Designing a nanobody against a Caudoviricetes coil containing protein

The target is a coil containing protein from unclassified Caudoviricetes: MKTPNELRIDLAKSQRMKKTQEKWLHFCKRLEDAGCWNEKTEHEGCKIGDSVNFVESKSTSGGCISFSQRKGIAFAFGENNMVVMYRGEMKRIALGA

The binder starts as this nanobody, numbered sequentially along its chain: EVQLVESGGGLVQPGGSLTLSCAASGFTFSSNTMAWYRQAPGKKRELVAYISSGGGTAYMDSVKGRFTISRDNAKNSVYLQMNSLRAEDTAVYYCAKAYRFEGEPFSIYTPYWGQGTLVTVSS

Every structure and outcome here is a computed prediction, and none comes from a measurement.

1. The starting design is the first running best. Its S31, in CDR1, makes no consistent contact, while F101, in CDR3, rests against target F54, K91 and I93. What does S31K + F101Y do? Result: predicted binding is much weaker, and the mutant cannot be placed reliably on the target. Tyrosine's hydroxyl may suit this largely nonpolar patch poorly, though the new lysine could also contribute.

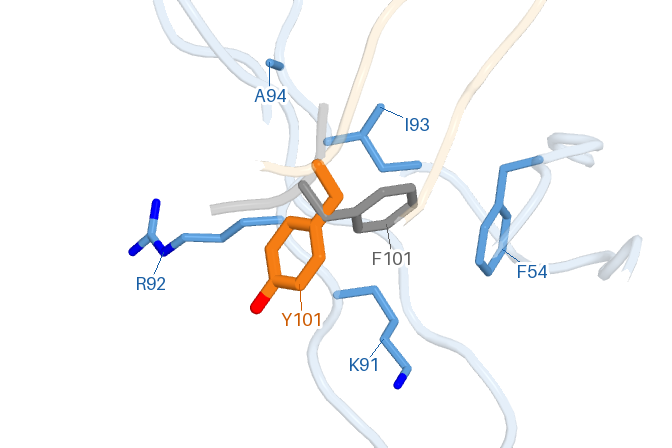
F101Y beside target F54, K91 and I93, with the old side chain in gray, the new one in orange and target residues in blue. Here and below, any dashes link polar atoms that lie close in one sampled model; a bond that most other predictions lack is treated as absent in the text.

2. Nearby in CDR3, binder Y99 lies against target L95. How does Y99F + F101W fare, removing a hydroxyl there and enlarging the ring that meets target F54, K91 and I93? Result: the mutant ranks far lower, with no dependable binding position. Keeping both residues aromatic is not enough. Tryptophan may be too bulky, the lost hydroxyl may matter, or both.

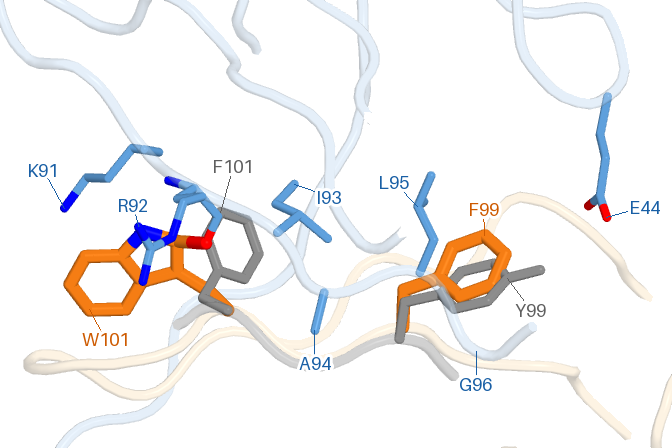
Y99F + F101W near target E44 and the stretch from K91 to G96.

3. Binder E102 touches target R92, and their backbones share a hydrogen bond. What follows from F101Y + E102H, which also alters the ring facing target F54, K91 and I93? Result: predicted affinity falls sharply, and the arrangement of the complex is uncertain. F101Y is shared with the first mutant, which makes it a suspect, but histidine's effect cannot be separated out.

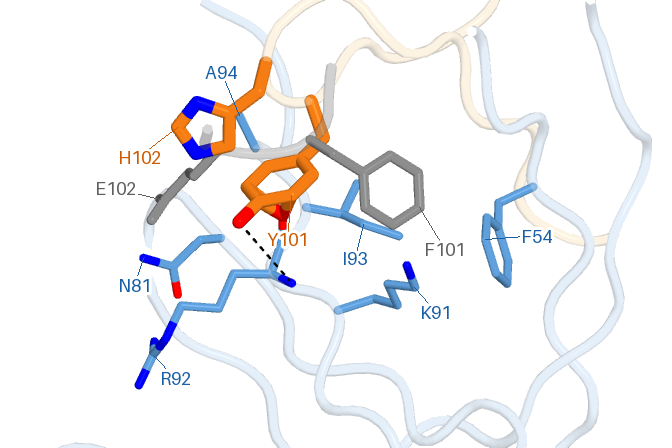
F101Y + E102H with target F54, K91, R92 and I93.

4. Binder S31 has no regular partner, and Y99 leans on target L95. How do two nonpolar substitutions, S31M + Y99I, compare? Result: this is expected to be a much weaker binder, and no convincing complex emerges. Isoleucine could suit a leucine neighbour in principle, so the tyrosine may supply something beyond hydrophobicity, such as reach or a polar tip. The methionine's part is unknown.

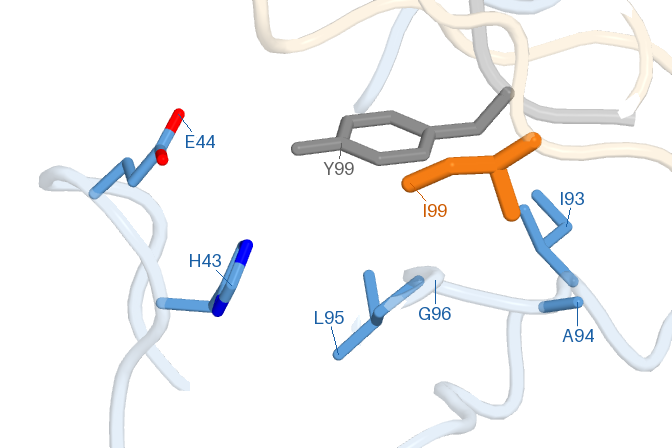
Y99I among target E44, I93 and L95.

5. Binder E102 meets only target R92, and P111, later in CDR3, has no lasting contact. What happens with E102Y + P111R? Result: predicted binding is much stronger, and this mutant becomes the running best, so both substitutions carry forward. Y102 keeps the backbone bond and spreads over target R92, I93 and A94, while R111 hydrogen-bonds to the backbone of target E44. Binder Y99 also gains target I93, although framework Y37 loses target V55. A broad ring covering the strand and a long donor reaching the loop could each explain the gain.

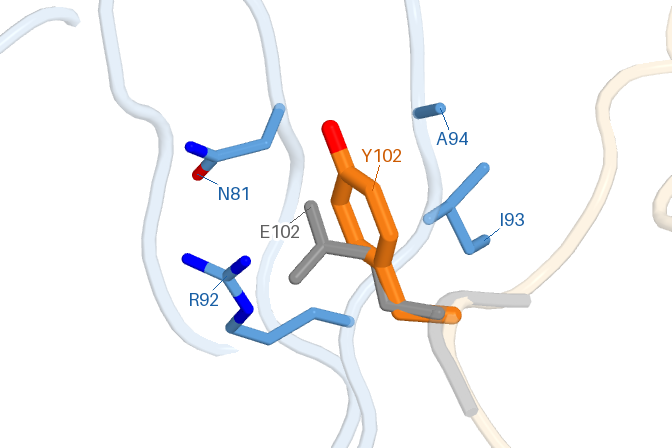
E102Y alongside target N81, R92, I93 and A94.

6. Binder Y102 now lies along target R92 to A94, and Y109, also in CDR3, sits against target V52, M82 and I93. What is the effect of Y102P + Y109K? Result: the modelled interface deteriorates severely, leaving no trustworthy placement. Proline lacks the amide hydrogen used in strand pairing, and lysine brings a charge to a hydrophobic patch. Either could be responsible.

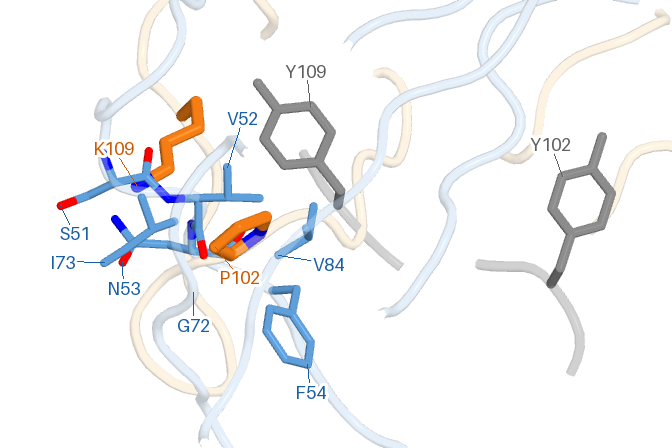
Y102P + Y109K overlaid on the earlier design's pose, with target V52, N53 and F54.

7. In CDR3, R100 pairs its backbone with that of target A94, and R111 bonds to the backbone of target E44. Where does R100E + R111K rank? Result: far lower, with the binder's position unresolved. Lysine keeps the positive charge but has less reach and fewer hydrogen-bond donors than arginine. Reversing the charge at binder position 100 might also disturb the loop, even though its bond to the target uses the backbone.

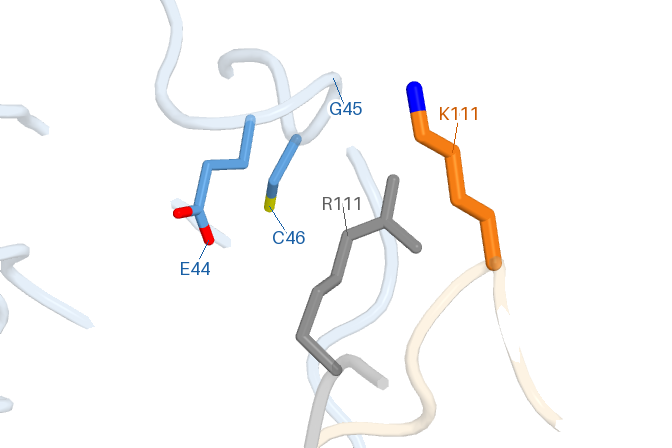
R111K overlaid on the earlier design's pose, beside target E44, G45 and C46.

8. Binder F101 contacts target F54, K91 and I93, and its neighbour Y102 covers target R92 to A94. What comes of F101I + Y102F? Result: predicted affinity falls steeply. F102 retains the tyrosine's contacts and backbone bond, whereas I101 reaches only target F54. That pattern points to the smaller, branched isoleucine as the likelier cause, although it is not tested alone.

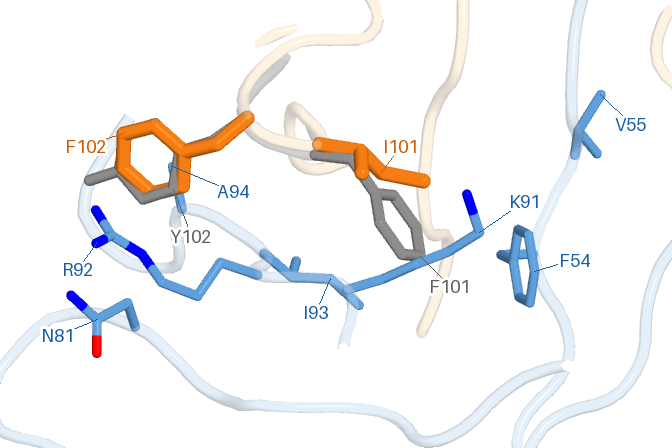
F101I + Y102F against target F54 and the strand from K91 to A94.

9. Y59, in CDR2, only grazes target I65 and F67, and S107, in CDR3, skims target F54 to S57. How does adding charges through Y59K + S107D turn out? Result: predicted binding is weaker. K59 stays just as peripheral. D107 hydrogen-bonds to the backbone of target S57 but also presses against target E56, so repulsion between the two carboxylates may outweigh that bond.

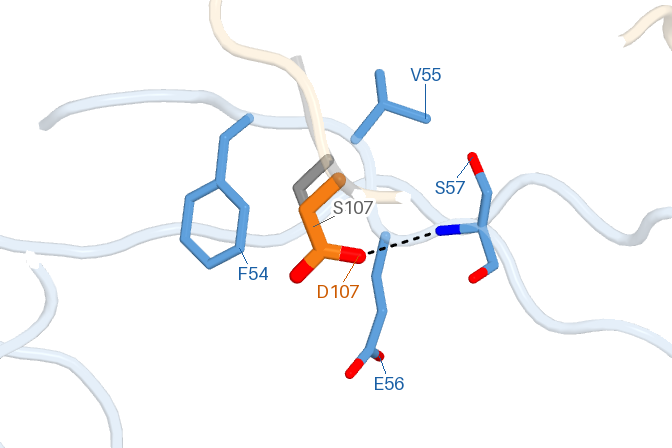
S107D next to target F54, V55, E56 and S57.

10. A58, in CDR2, touches target F67, while binder R111 bonds to the backbone of target E44. What does A58M + R111P do, lengthening the first and restoring the original proline at the second? Result: the mutant ranks much lower and has no well-defined place on the target. Proline cannot supply arginine's hydrogen bond, a plausible cost, but this pair alone does not reveal what methionine does.

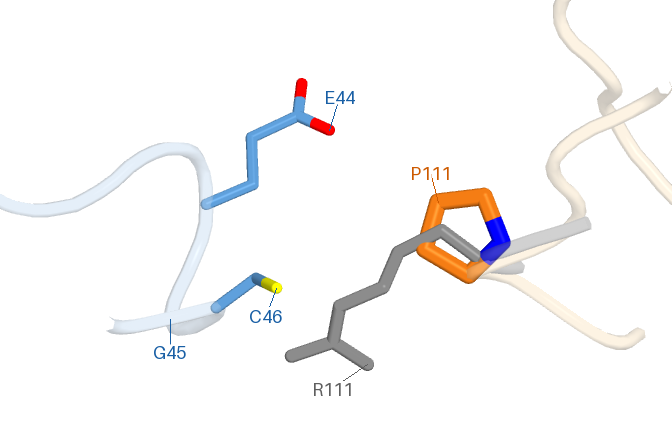
R111P overlaid on the earlier design's pose, near target E44, G45 and C46.

11. Y112, at the end of CDR3, rests on target E44, and binder F101 occupies the patch formed by target F54, K91 and I93. How does F101Y + Y112N perform? Result: the modelled interface deteriorates greatly, and no reliable contacts can be assigned. F101Y has now fared badly with three different partners, strengthening the suspicion against its hydroxyl. Asparagine also offers less packing surface than the ring it replaces.

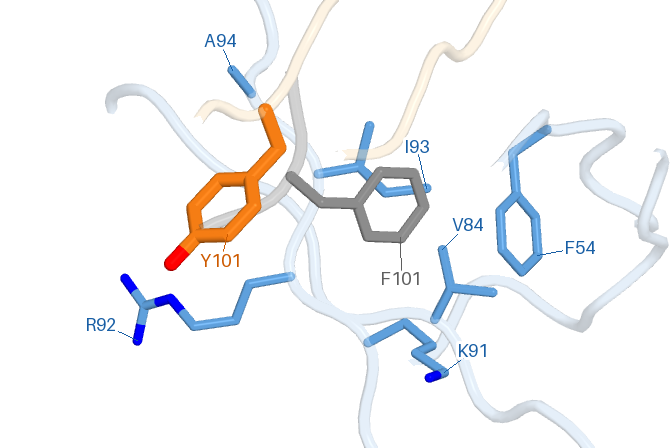
F101Y with target F54, V84, K91 and I93.

12. Binder S107 lightly brushes target F54 to S57, and Y109 nestles against target V52, M82 and I93. What if both lose their hydroxyls, in S107V + Y109F? Result: predicted binding is far weaker, with no settled orientation. Branched valine may crowd the loop. Phenylalanine looks suited to those nonpolar neighbours, so the earlier contacts offer no clear explanation.

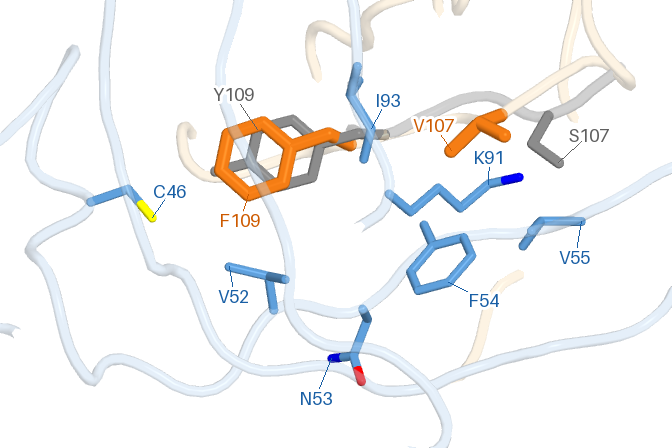
S107V + Y109F near target V52, F54, V55 and I93.

13. In CDR3, F106 forms a backbone hydrogen bond with target S57, and S107 sits loosely beside the same strand. What do the smaller side chains of F106S + S107A bring? Result: a large fall in predicted affinity. Yet S106 keeps the bond and adds contact with target S57, while A107 touches target E56. These contacts do not explain the loss, though the missing ring may have helped shape the loop.

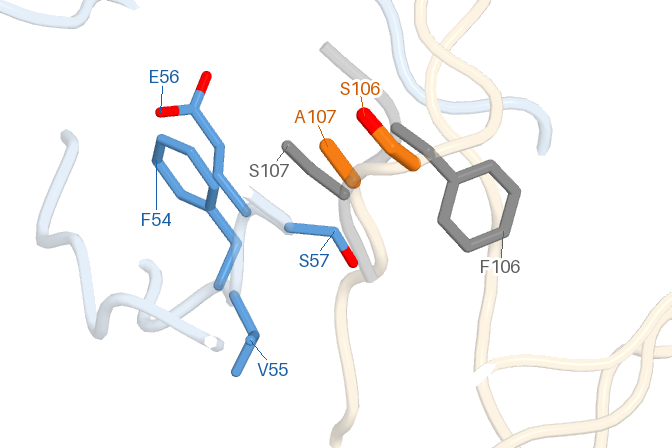
F106S + S107A along the target strand from F54 to S57.

14. P105, in CDR3, lies against target E56, and binder Y109 meets target V52, M82 and I93. Which way does P105N + Y109M move the prediction? Result: the mutant is expected to be a far weaker binder, and its docking is uncertain. Both substitutions trade a ring for a more flexible residue, which could loosen the loop or its fit to the hydrophobic patch.

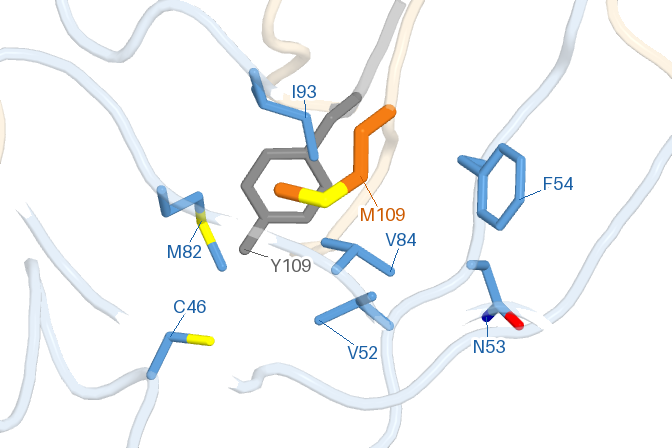
Y109M among target V52, F54, M82 and I93.

15. Y50, in CDR2, contacts target F67, while binder S107 makes only glancing contact with target F54 to S57. What does the extra bulk of Y50W + S107M do? Result: the design ranks far lower. M107 settles against target F54 and E56, and binder Y37 regains target V55, but W50 scarcely reaches target F67. Tryptophan may fit badly, or methionine may strain the loop despite its added contacts.

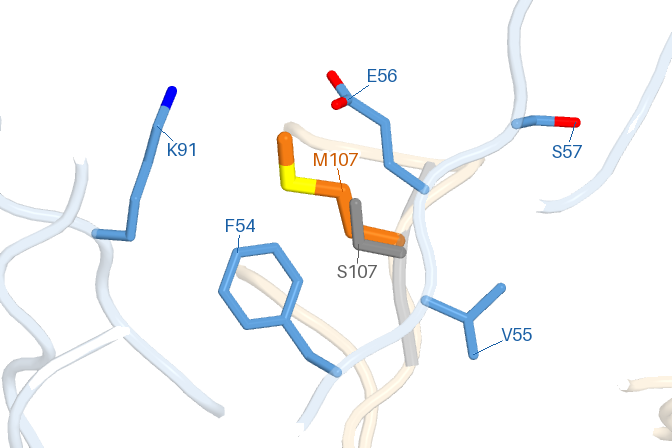
S107M beside target F54, E56 and K91.

16. Binder F101 fits against target F54, K91 and I93, and Y112 against target E44. What is the outcome of F101Q + Y112W? Result: predicted binding is much weaker, and the model offers no credible complex. Polar glutamine is probably a poor replacement for the phenyl ring, consistent with the other mutants at position 101, although the larger tryptophan may add a cost of its own.

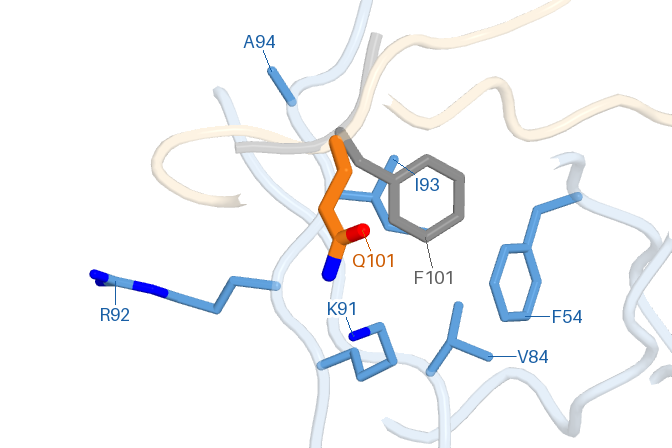
F101Q facing target F54, V84, K91 and I93.

17. Binder Y102 spans target R92, I93 and A94, and I108, in CDR3, pairs its backbone with target V55. How does Y102L + I108V compare? Result: predicted affinity falls substantially. Both positions keep their backbone bonds, but L102 no longer touches target I93. A flat ring may cover this strand better than leucine does, and shortening I108 could also alter packing within the binder.

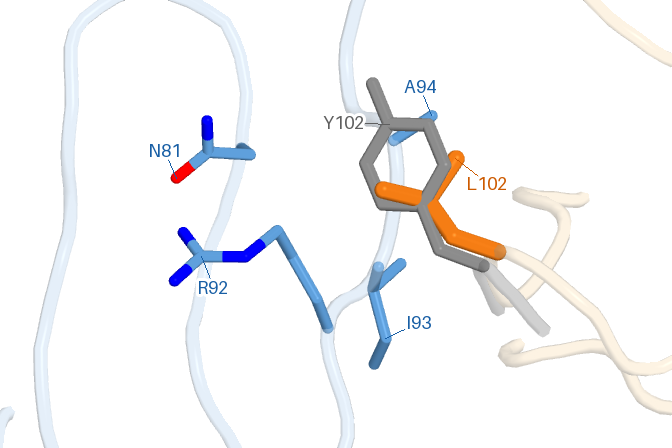
Y102L with target N81, R92, I93 and A94.

18. T33, in CDR1, has no persistent contact, and binder A58 touches target F67. What happens with T33N + A58M? Result: the modelled interface improves, and both substitutions join the running best. N33 still has no regular target partner, and M58 lies against target F67. Binder F106 gains contact with target F67 as Y50 loses it, binder Y37 regains target V55, and framework D61 bonds to the backbone of target I65. Methionine may fill space around the target's ring, though asparagine could act indirectly. Its tolerance of A58M also makes this design indirect evidence against R111P in mutant 10.

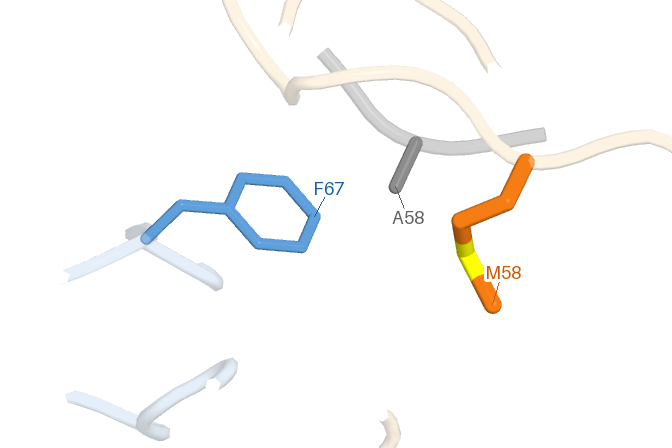
A58M next to target F67.

19. Binder M58 rests on target F67, and Y99 now hydrogen-bonds to target E44 while touching target I93 and L95. What does M58P + Y99F do? Result: the mutant ranks far lower and cannot be positioned with confidence. Phenylalanine lacks the hydroxyl that can bond to target E44, and proline may distort the CDR2 backbone, so either substitution could account for the drop.

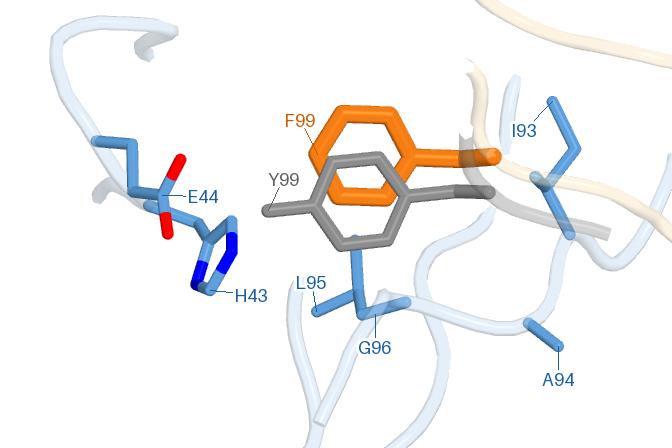
Y99F near target E44, I93 and L95.

The overall best is mutant 18, which carries T33N + A58M + E102Y + P111R. Its predicted binding is much stronger than that of the starting design, and its interface is modelled with moderate confidence.

Its sequence is: EVQLVESGGGLVQPGGSLTLSCAASGFTFSSNNMAWYRQAPGKKRELVAYISSGGGTMYMDSVKGRFTISRDNAKNSVYLQMNSLRAEDTAVYYCAKAYRFYGEPFSIYTRYWGQGTLVTVSS

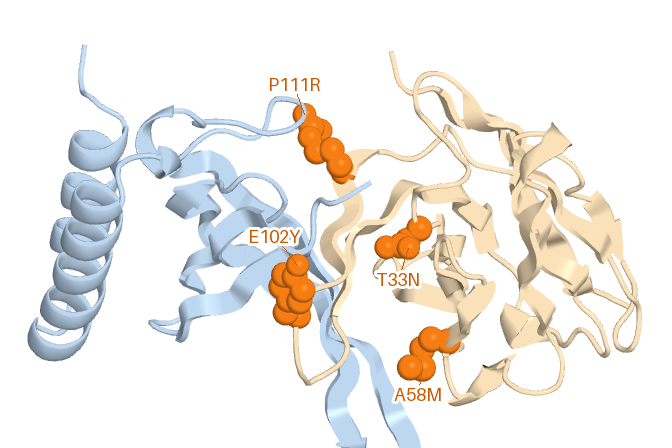
The whole final complex, with the target in pale blue, the binder in pale orange and the side chains of T33N + A58M + E102Y + P111R as orange spheres.

The predictions favor a binder whose CDR3 pairs with two target strands through backbone hydrogen bonds: R100 and Y102 with target A94 and R92, and F106 and I108 with target S57 and V55. Aromatic side chains cover the surface around those bonds. The preferred set is phenylalanine at 101 against target F54, K91 and I93, tyrosine at 102 along target R92 to A94, and tyrosine at 109 against target V52, M82 and I93.

Around target E44, the best model uses hydrogen-bond donors and positive charge: binder Y99 and R111 make hydrogen bonds, K97 forms a salt bridge, and Y112 adds packing. Around target V55 and F67, it uses hydrophobic and aromatic side chains, namely binder Y37, L47, M58, M60 and F106.

The predictions disfavor replacing binder Y99, F101 or Y109, even with close relatives, and giving up arginine at 111. They also argue against proline at 58 or 102, and against an acid at 107 beside target E56. No other replacement tried for that serine is part of a gain either. Because every mutant combines two substitutions, these preferences remain inferences, best supported where different mutants at one position agree.